Client: The target is an HPr family phosphocarrier protein from a Lachnospiraceae bacterium, possibly just one domain of it.

Target sequence: MVQKKMAIDITADLDRRPIAKLVQEASKFESTVYFEYKDKKVNAKSIMGMMTFISIMNRATAANDLIDVIVNGSDEEEAMKSIEAFFA

My starting nanobody, numbered sequentially along the chain: QVQLVESGGGLVQAGGSLRLSCAASGFTSSIKNVAWYRQAPGKEREWVAAISTRSGIPRYADSVKGRFTISRDNAKNTVYLQMNSLKPEDTAVYYCNVLVRIGSFLPSVYWGQGTQVTVSA

Co-folded model of the target and the binder:
């Protein structure tokens, strides 16, 4: 299992690369990929889950908080690097 | 890299007003959002208000809506928190903070030193 904290700038990151592309990227890997903030956890491979996550990202931004990315599986290191590159 | 200085705290009677300032210096162009937090003795630090430096859109915790107003002066790199109708429950050390991404995945959180607000009954 690999876990990292990331800062997300929703207007810069998601205006440039839509949530559908993030879901596609996460779905390339065998590993599970979750985003978590406080008590909310969403599957990055679920388009509907990630669409509801937008409001969570807005709250994290307003609070100057980080979002947890949790990746677990045989290809977890490659999956984490791909997620990091998406938000670079 | 980024330094934050809060000011404007003090002792005030219930129903009174104070205006807090958060002055930022250093690499301030990377600051996209300024947040105010507060911490009362024996309690966890709690989020109070925030303002986007780009859009100017303010956000407030439910406990302060209608009483507090956050605003900014981008020319001075300063954010203000106007606190009206103060209650003893507002007594706390008030902090501002920012989150900076300096071209990397390693974000940095910067906090000020805090300014004490005391509201007497």
């Amino acid at each position: 299992m690999v876990q990292k904290k990331m800062a997300i700038d929703i207007t810069a990151d998601l205006d440039r690369r839509p949530i559908a592309k993030l879901v596609q990227e996460a779905s390339k890997f065998e590993s599970t990929v979750y985003f978590e903030y406080k008590d909310k956890k969403v599957n990055a491979k679920s388009i509907m889950g990630m669409m509801t996550f937008i409001s969570i990202m807005n709250r994290a931004t307003a609070a100057n908080d980080l979002i947890d990315v949790i990746v677990n599986g045989s290809d977890e290191e490659e999956a984490m690097k791909s997620i990091e590159a998406f938000f670079a | 890299q980024v330094q934050l200085v809060e000011s404007g705290g003090g002792l005030v009677q219930a129903g009174g007003s104070l205006r807090l300032s958060c002055a930022a210096s250093g690499f301030t162009s990377s600051i996209k959002n300024v947040a105010w937090y507060r911490q009362a003795p024996g309690k966890e630090r709690e989020w109070v208000a925030a303002i986007s430096t780009r859009s100017g859109i303010p956000r407030y915790a439910d406990s302060v809506k209608g009483r507090f107003t956050i605003s900014r002066d981008n020319a001075k790199n300063t954010v203000y928190l106007q606190m009206n109708s103060l209650k003893p429950e507002d007594t706390a050390v008030y902090y501002c903070n920012v989150l900076v991404r300096i071209g990397s995945f390693l974000p940095s959180v910067y906090w000020g030193q805090g300014t004490q607000v005391t509201v007497s009954a």

Where does it sit?

Consultant: Mainly over the target's A7 to D13 stretch and its T61 to L66 segment. The binder's N33, Y37, W47 and N97 hydrogen bond around target A62 to N64, while its CDR3 loop lies against A7 and L66. All the structures and binding effects here come from computational prediction, not laboratory measurement.

Client: Following G103A, how does the binder compare with the starting design?

Consultant: It is predicted to bind better and becomes the working design. Neither residue holds a steady contact from this CDR3 position, but nearby F105 gains packing on target I83. Alanine is less flexible than glycine and may steady the loop.

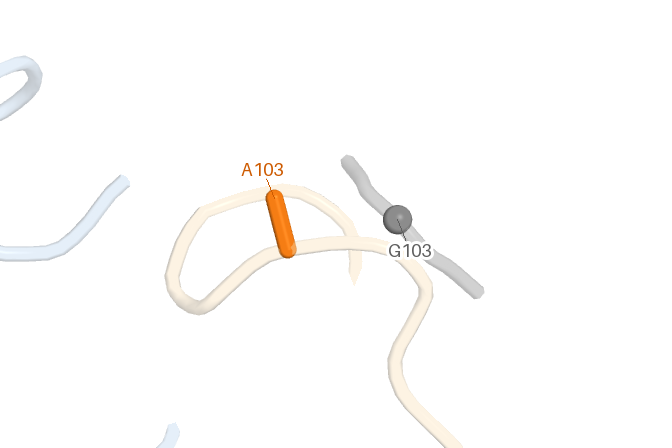
G103A, with no target residue near enough to draw; close-ups show old side chains in gray, new ones in orange and target residues in blue. These views use one predicted model apiece and draw its polar contacts as dashes; only those that persist from model to model count as bonds in the text.

Client: Does A35P make the association less stable?

Consultant: Yes, it is predicted to be less stable, so A35 stays. In CDR1, alanine only grazes target A62 and N64. Proline packs on A63 and N64, and binder Y37 gains packing on A63, but binder W47 loses its packing on A62. Proline lacks a backbone NH and may distort the binder's strand, outweighing the added contact.

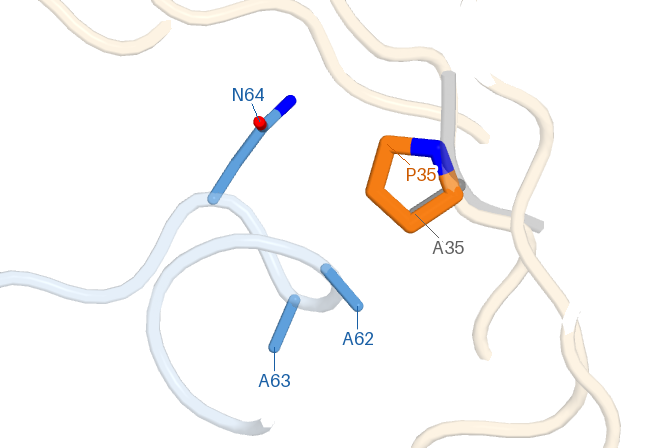
A35P beside target A62, A63 and N64.

Client: True or false: the mutant with R59Y, L99P, P107R and V109G binds less tightly than the working design.

Consultant: True, far less tightly by prediction, and it is dropped. No reliable pose emerges. Binder L99 packs on target A7, N64 and L66, and P107 on L66, while R59 and V109 make only glancing contact. Disrupting that nonpolar CDR3 patch could be the cause, though no single swap can be blamed.

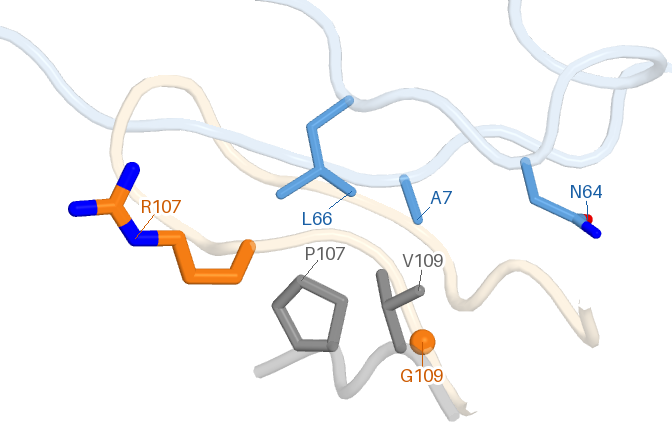
P107R and V109G overlaid on the earlier pose, near target A7, N64 and L66.

Client: Is L99W with F105R an improvement or a regression?

Consultant: A large predicted regression, with no trustworthy pose, so both are discarded. Binder F105 rests on a mostly nonpolar target surface including M6, V69, I83 and F87, which probably suits arginine poorly. Tryptophan may also be too bulky for leucine's place beside target N64.

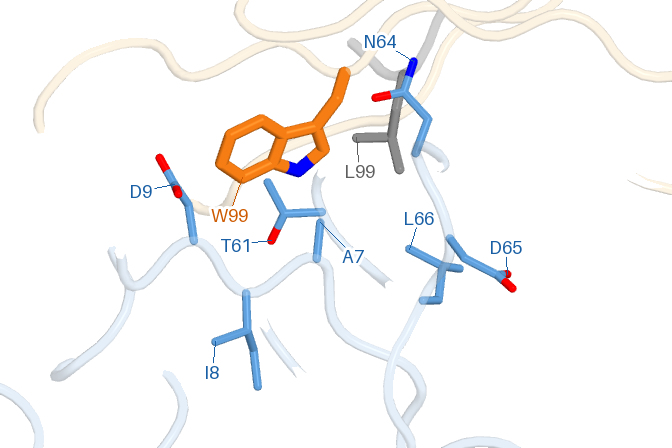
L99W among target A7 to D9, T61 and N64 to L66.

Client: How does the binder compare after K32E, R54H, R101F and V109E?

Consultant: Its predicted binding is far worse, with no settled pose, and none is kept. Binder R101 has a salt bridge to target D13 and a hydrogen bond to the A7 backbone, and phenylalanine's side chain can make neither. The other three original residues only brush the target. Together the swaps make the binder more negative, plausibly a poor match for target D9 and D13.

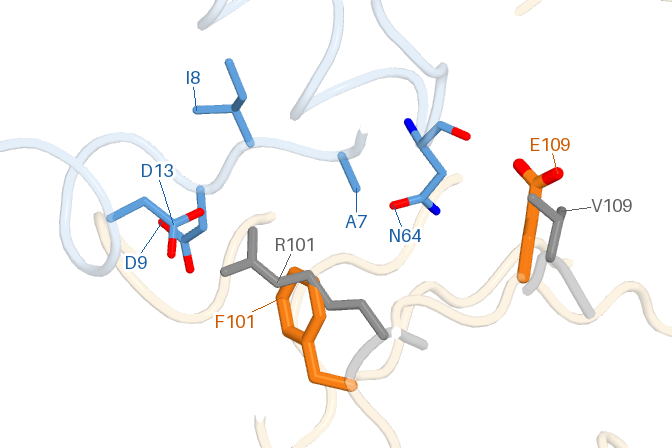
R101F and V109E overlaid on the earlier pose, near target A7, D9, D13 and N64.

Client: Does A35K destabilize the complex?

Consultant: Yes, severely in the prediction, so alanine stays. No dependable pose is found. Position 35 faces target A62 and N64 at close range, and a long, charged lysine probably has neither room nor a suitable partner there.

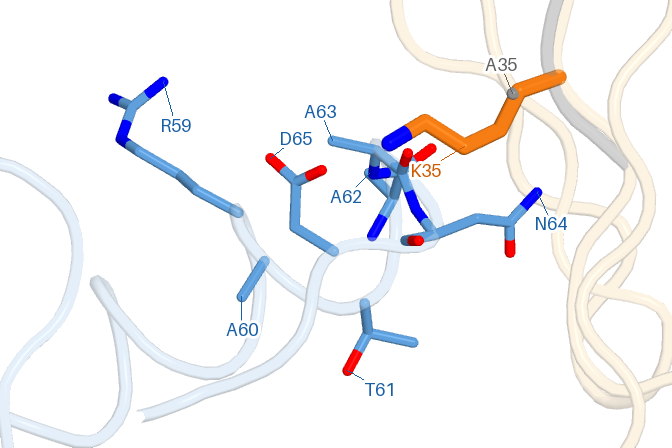
A35K overlaid on the earlier pose, beside target R59 to D65.

Client: True or false: A35S with L99D weakens binding.

Consultant: True, predicted binding is much weaker, and the mutant is rejected. Its placement is uncertain. Serine is a modest change, whereas aspartate puts a charge where leucine packs on target A7, N64 and L66. I suspect the aspartate, but the pair doesn't separate them.

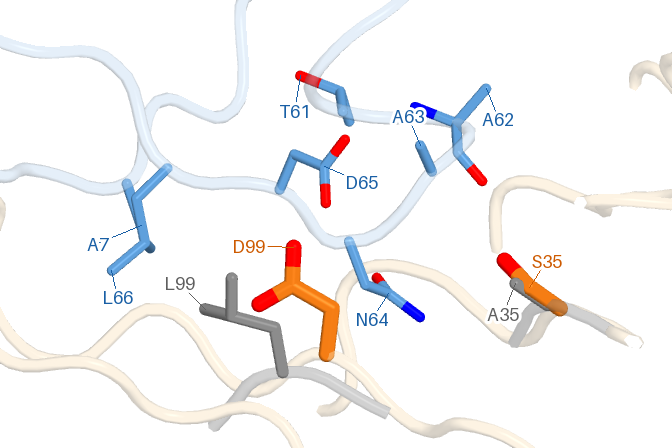
L99D and A35S overlaid on the earlier pose, near target A7 and T61 to L66.

Client: Is S104R with P107N an improvement or a regression?

Consultant: A large predicted improvement, and the new working design. In CDR3, S104 gives up packing on target M6 and hydrogen bonds to A7 and F87. Position 107 trades packing on L66 for a backbone-to-backbone hydrogen bond with A7. The pose shifts: binder N33, A35 and N97 gain contacts with target N64, while W47 and A50 release A62. Asparagine has the backbone NH that proline lacks, which may permit the new pairing. R104 sits near the like-charged target R16, so its contacts don't explain the gain.

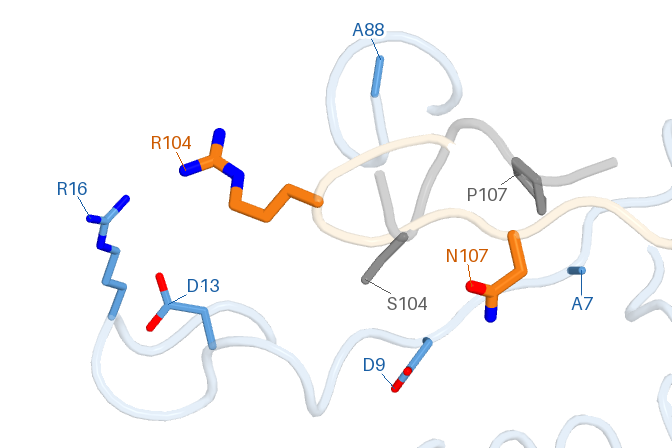
S104R and P107N, with the old binder overlaid on the new pose, near target A7, D9, D13, R16 and A88.

Client: How does the mutant with R59K, R104T, L106I and N107I compare?

Consultant: It is expected to bind far worse and is set aside. No convincing pose remains. In the working design, binder L106 packs on target M6, N107 pairs with the A7 backbone, and R59 just reaches A62. Isoleucine can make the same backbone bond, but three residues that branch close to the backbone might reshape CDR3.

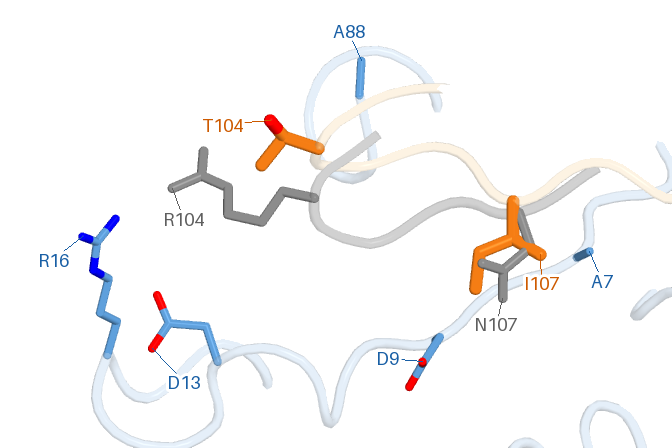
N107I and R104T overlaid on the earlier pose, near target A7, D9, D13, R16 and A88.

Client: Do R59N and R104Y make the association less stable?

Consultant: Yes, modelled stability falls, so both arginines stay. Tyrosine removes the like-charge pairing with target R16, packs on R16 and D13, and hydrogen bonds to D13. However, position 59 in CDR2 loses its faint contact with A62, and binder N33 and N97 stop packing on target N64. Those losses may outweigh the local gain.

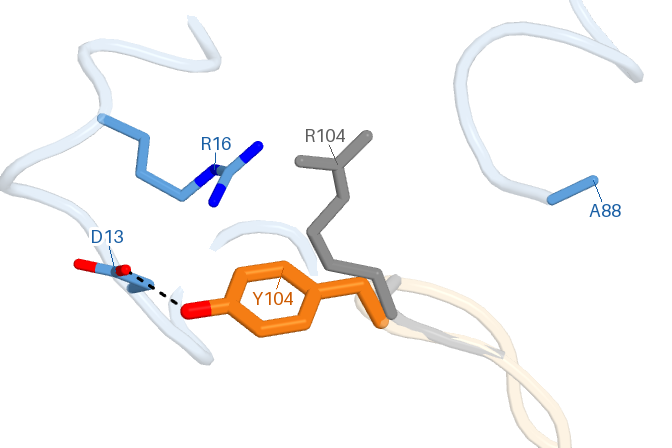
R104Y beside target D13, R16 and A88.

Client: True or false: the N33S and L99I mutant binds less tightly.

Consultant: True as predicted, and it isn't kept. Serine preserves the hydrogen bonds to target N64 but loses asparagine's packing there and its bond to the A62 backbone. Isoleucine keeps N64 but loses T61. Binder N97 also stops packing on N64, although N107 gains packing on A7. Even conservative swaps seem to loosen this fit.

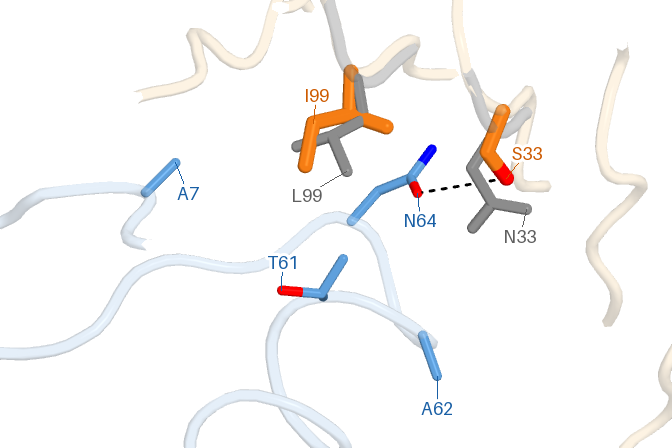
N33S and L99I near target A7, T61, A62 and N64.

Client: Is R101I an improvement or a regression?

Consultant: A predicted regression, so it is dropped. In the current pose R101 only skims target A12. Isoleucine packs on A7, but the binder shifts: W47 and A50 return to target A62, while A35 and N97 lose contacts with N64, and L99 leaves T61. The added packing apparently comes with a less favorable seating.

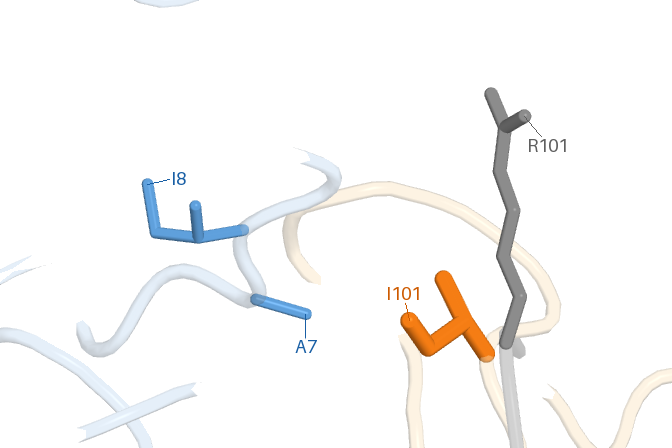
R101I, with the old binder overlaid on the new pose, near target A7 and I8.

Client: How does the binder compare after A103G and F105K?

Consultant: It is predicted to bind far worse, and the working design stands. Binder A103 now packs on target A88. F105 packs on D9, I10, D13, P18, F86 and F87, with backbone hydrogen bonds to D9 and F87. Neither replacement holds a steady contact, the pose shifts, and binder K32 loses its salt bridge to D9. Losing the aromatic ring probably matters most, though glycine at 103 was already the weaker option.

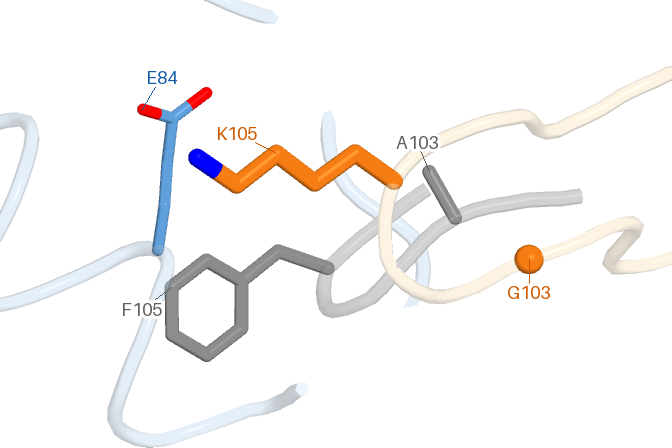
F105K and A103G, with the old binder overlaid on the new pose, near target E84.

Client: Do S29D, T53V, R101P and V109I make the complex less stable?

Consultant: No, it is computed to be more stable, and all four join the working design. In CDR3, V109 packs only on target L66, whereas the larger isoleucine covers A7, N64, D65 and L66. Positions 29, 53 and 101 end up without steady contacts, and binder L99 loses T61. The broader packing is the likeliest benefit, though proline might also stiffen the loop.

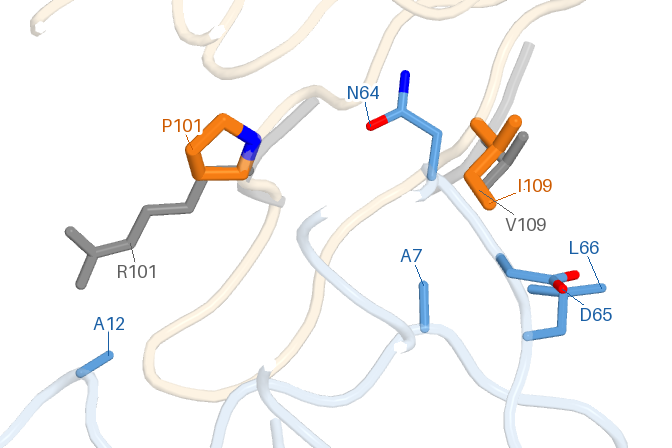
V109I and R101P near target A7, A12 and N64 to L66.

Client: True or false: P58T weakens binding.

Consultant: False; predicted binding is roughly equal, and proline stays. This CDR2 position has no steady target contact with either residue. Binder N33 loses its bond to target A62 and its packing on N64, evidently at little cost here.

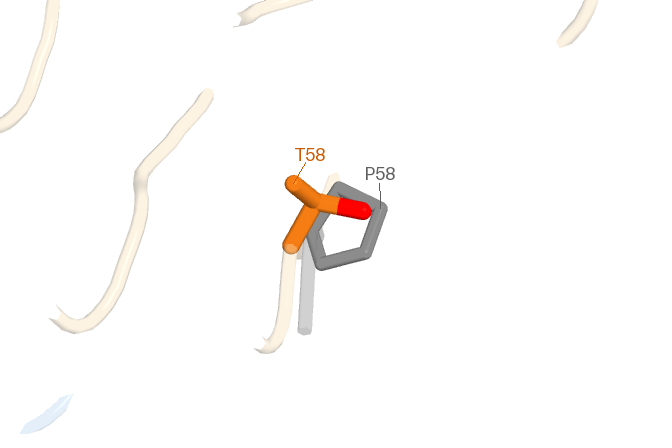
P58T, with no target residue near enough to draw.

Client: Is K32N with I109T an improvement or a regression?

Consultant: A large regression in the prediction, so neither is kept. Neutral asparagine loses the salt bridge from CDR1 to target D9, and the smaller, polar threonine only brushes A7 and L66. Binder R104 and F105 also stop packing on D13, and N97 on N64. New packing by L99 and L106 doesn't appear to compensate, and either swap could be responsible.

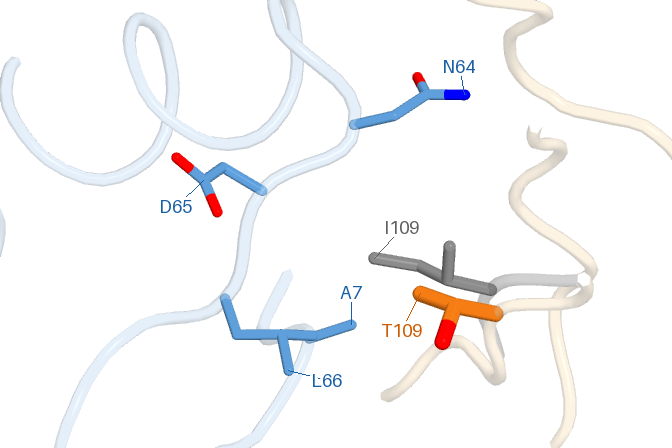
I109T beside target A7 and N64 to L66.

Client: How does the binder compare following R54A and S108V?

Consultant: It is expected to bind better, and both swaps are kept. Neither position, in CDR2 and CDR3 respectively, contacts the target steadily before or after. Binder N107 gains packing on target A7, while L106 loses M6. Valine may favor an extended backbone there, but the contacts leave the gain largely unexplained.

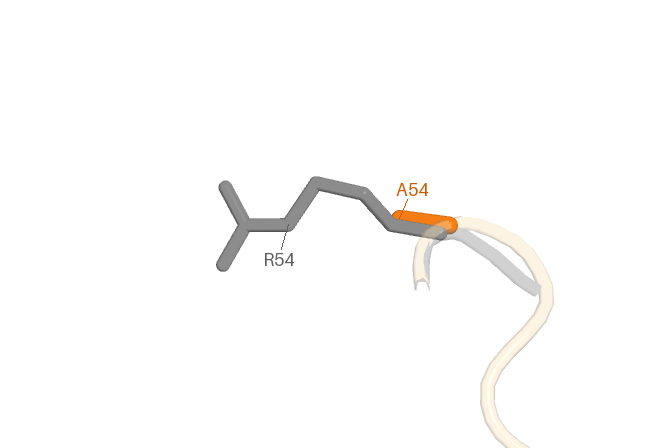
R54A, with no target residue near enough to draw.

Client: Which design is best overall?

Consultant: That last mutant, carrying S29D, T53V, R54A, R101P, G103A, S104R, P107N, S108V and V109I. It is predicted to bind far better than the start, with a confidently modelled interface.

Final sequence: QVQLVESGGGLVQAGGSLRLSCAASGFTDSIKNVAWYRQAPGKEREWVAAISVASGIPRYADSVKGRFTISRDNAKNTVYLQMNSLKPEDTAVYYCNVLVPIARFLNVIYWGQGTQVTVSA

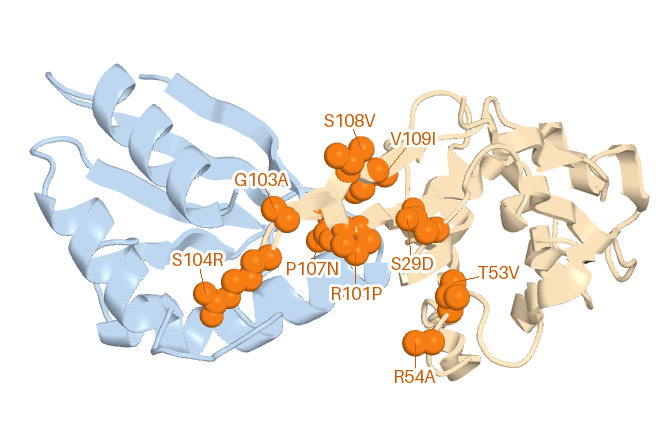
The final complex, with the target pale blue, the binder pale orange and the changed side chains as orange spheres.

Client: So what does this target want from a binder?

Consultant: The predictions favor a close fit around target N64: hydrogen-bonding asparagines at binder 33 and 97, a small alanine at 35 and leucine at 99, with framework Y37 and W47 holding target A63. In CDR3 they favor alanine at 103 against target A88, an aromatic ring at 105 against I10, P18, F86 and F87, a backbone at 107 free to pair with A7, and isoleucine at 109 over A7 and L66. Binder R104 ends in a salt bridge with target D13, though its own contribution is never isolated.

They disfavor lysine or proline at binder 35, isoleucine at 101 and, judging from combined swaps, charged or polar replacements at 99, 105 and 109. Extra contacts at one position tend not to pay when the fit around target N64 loosens.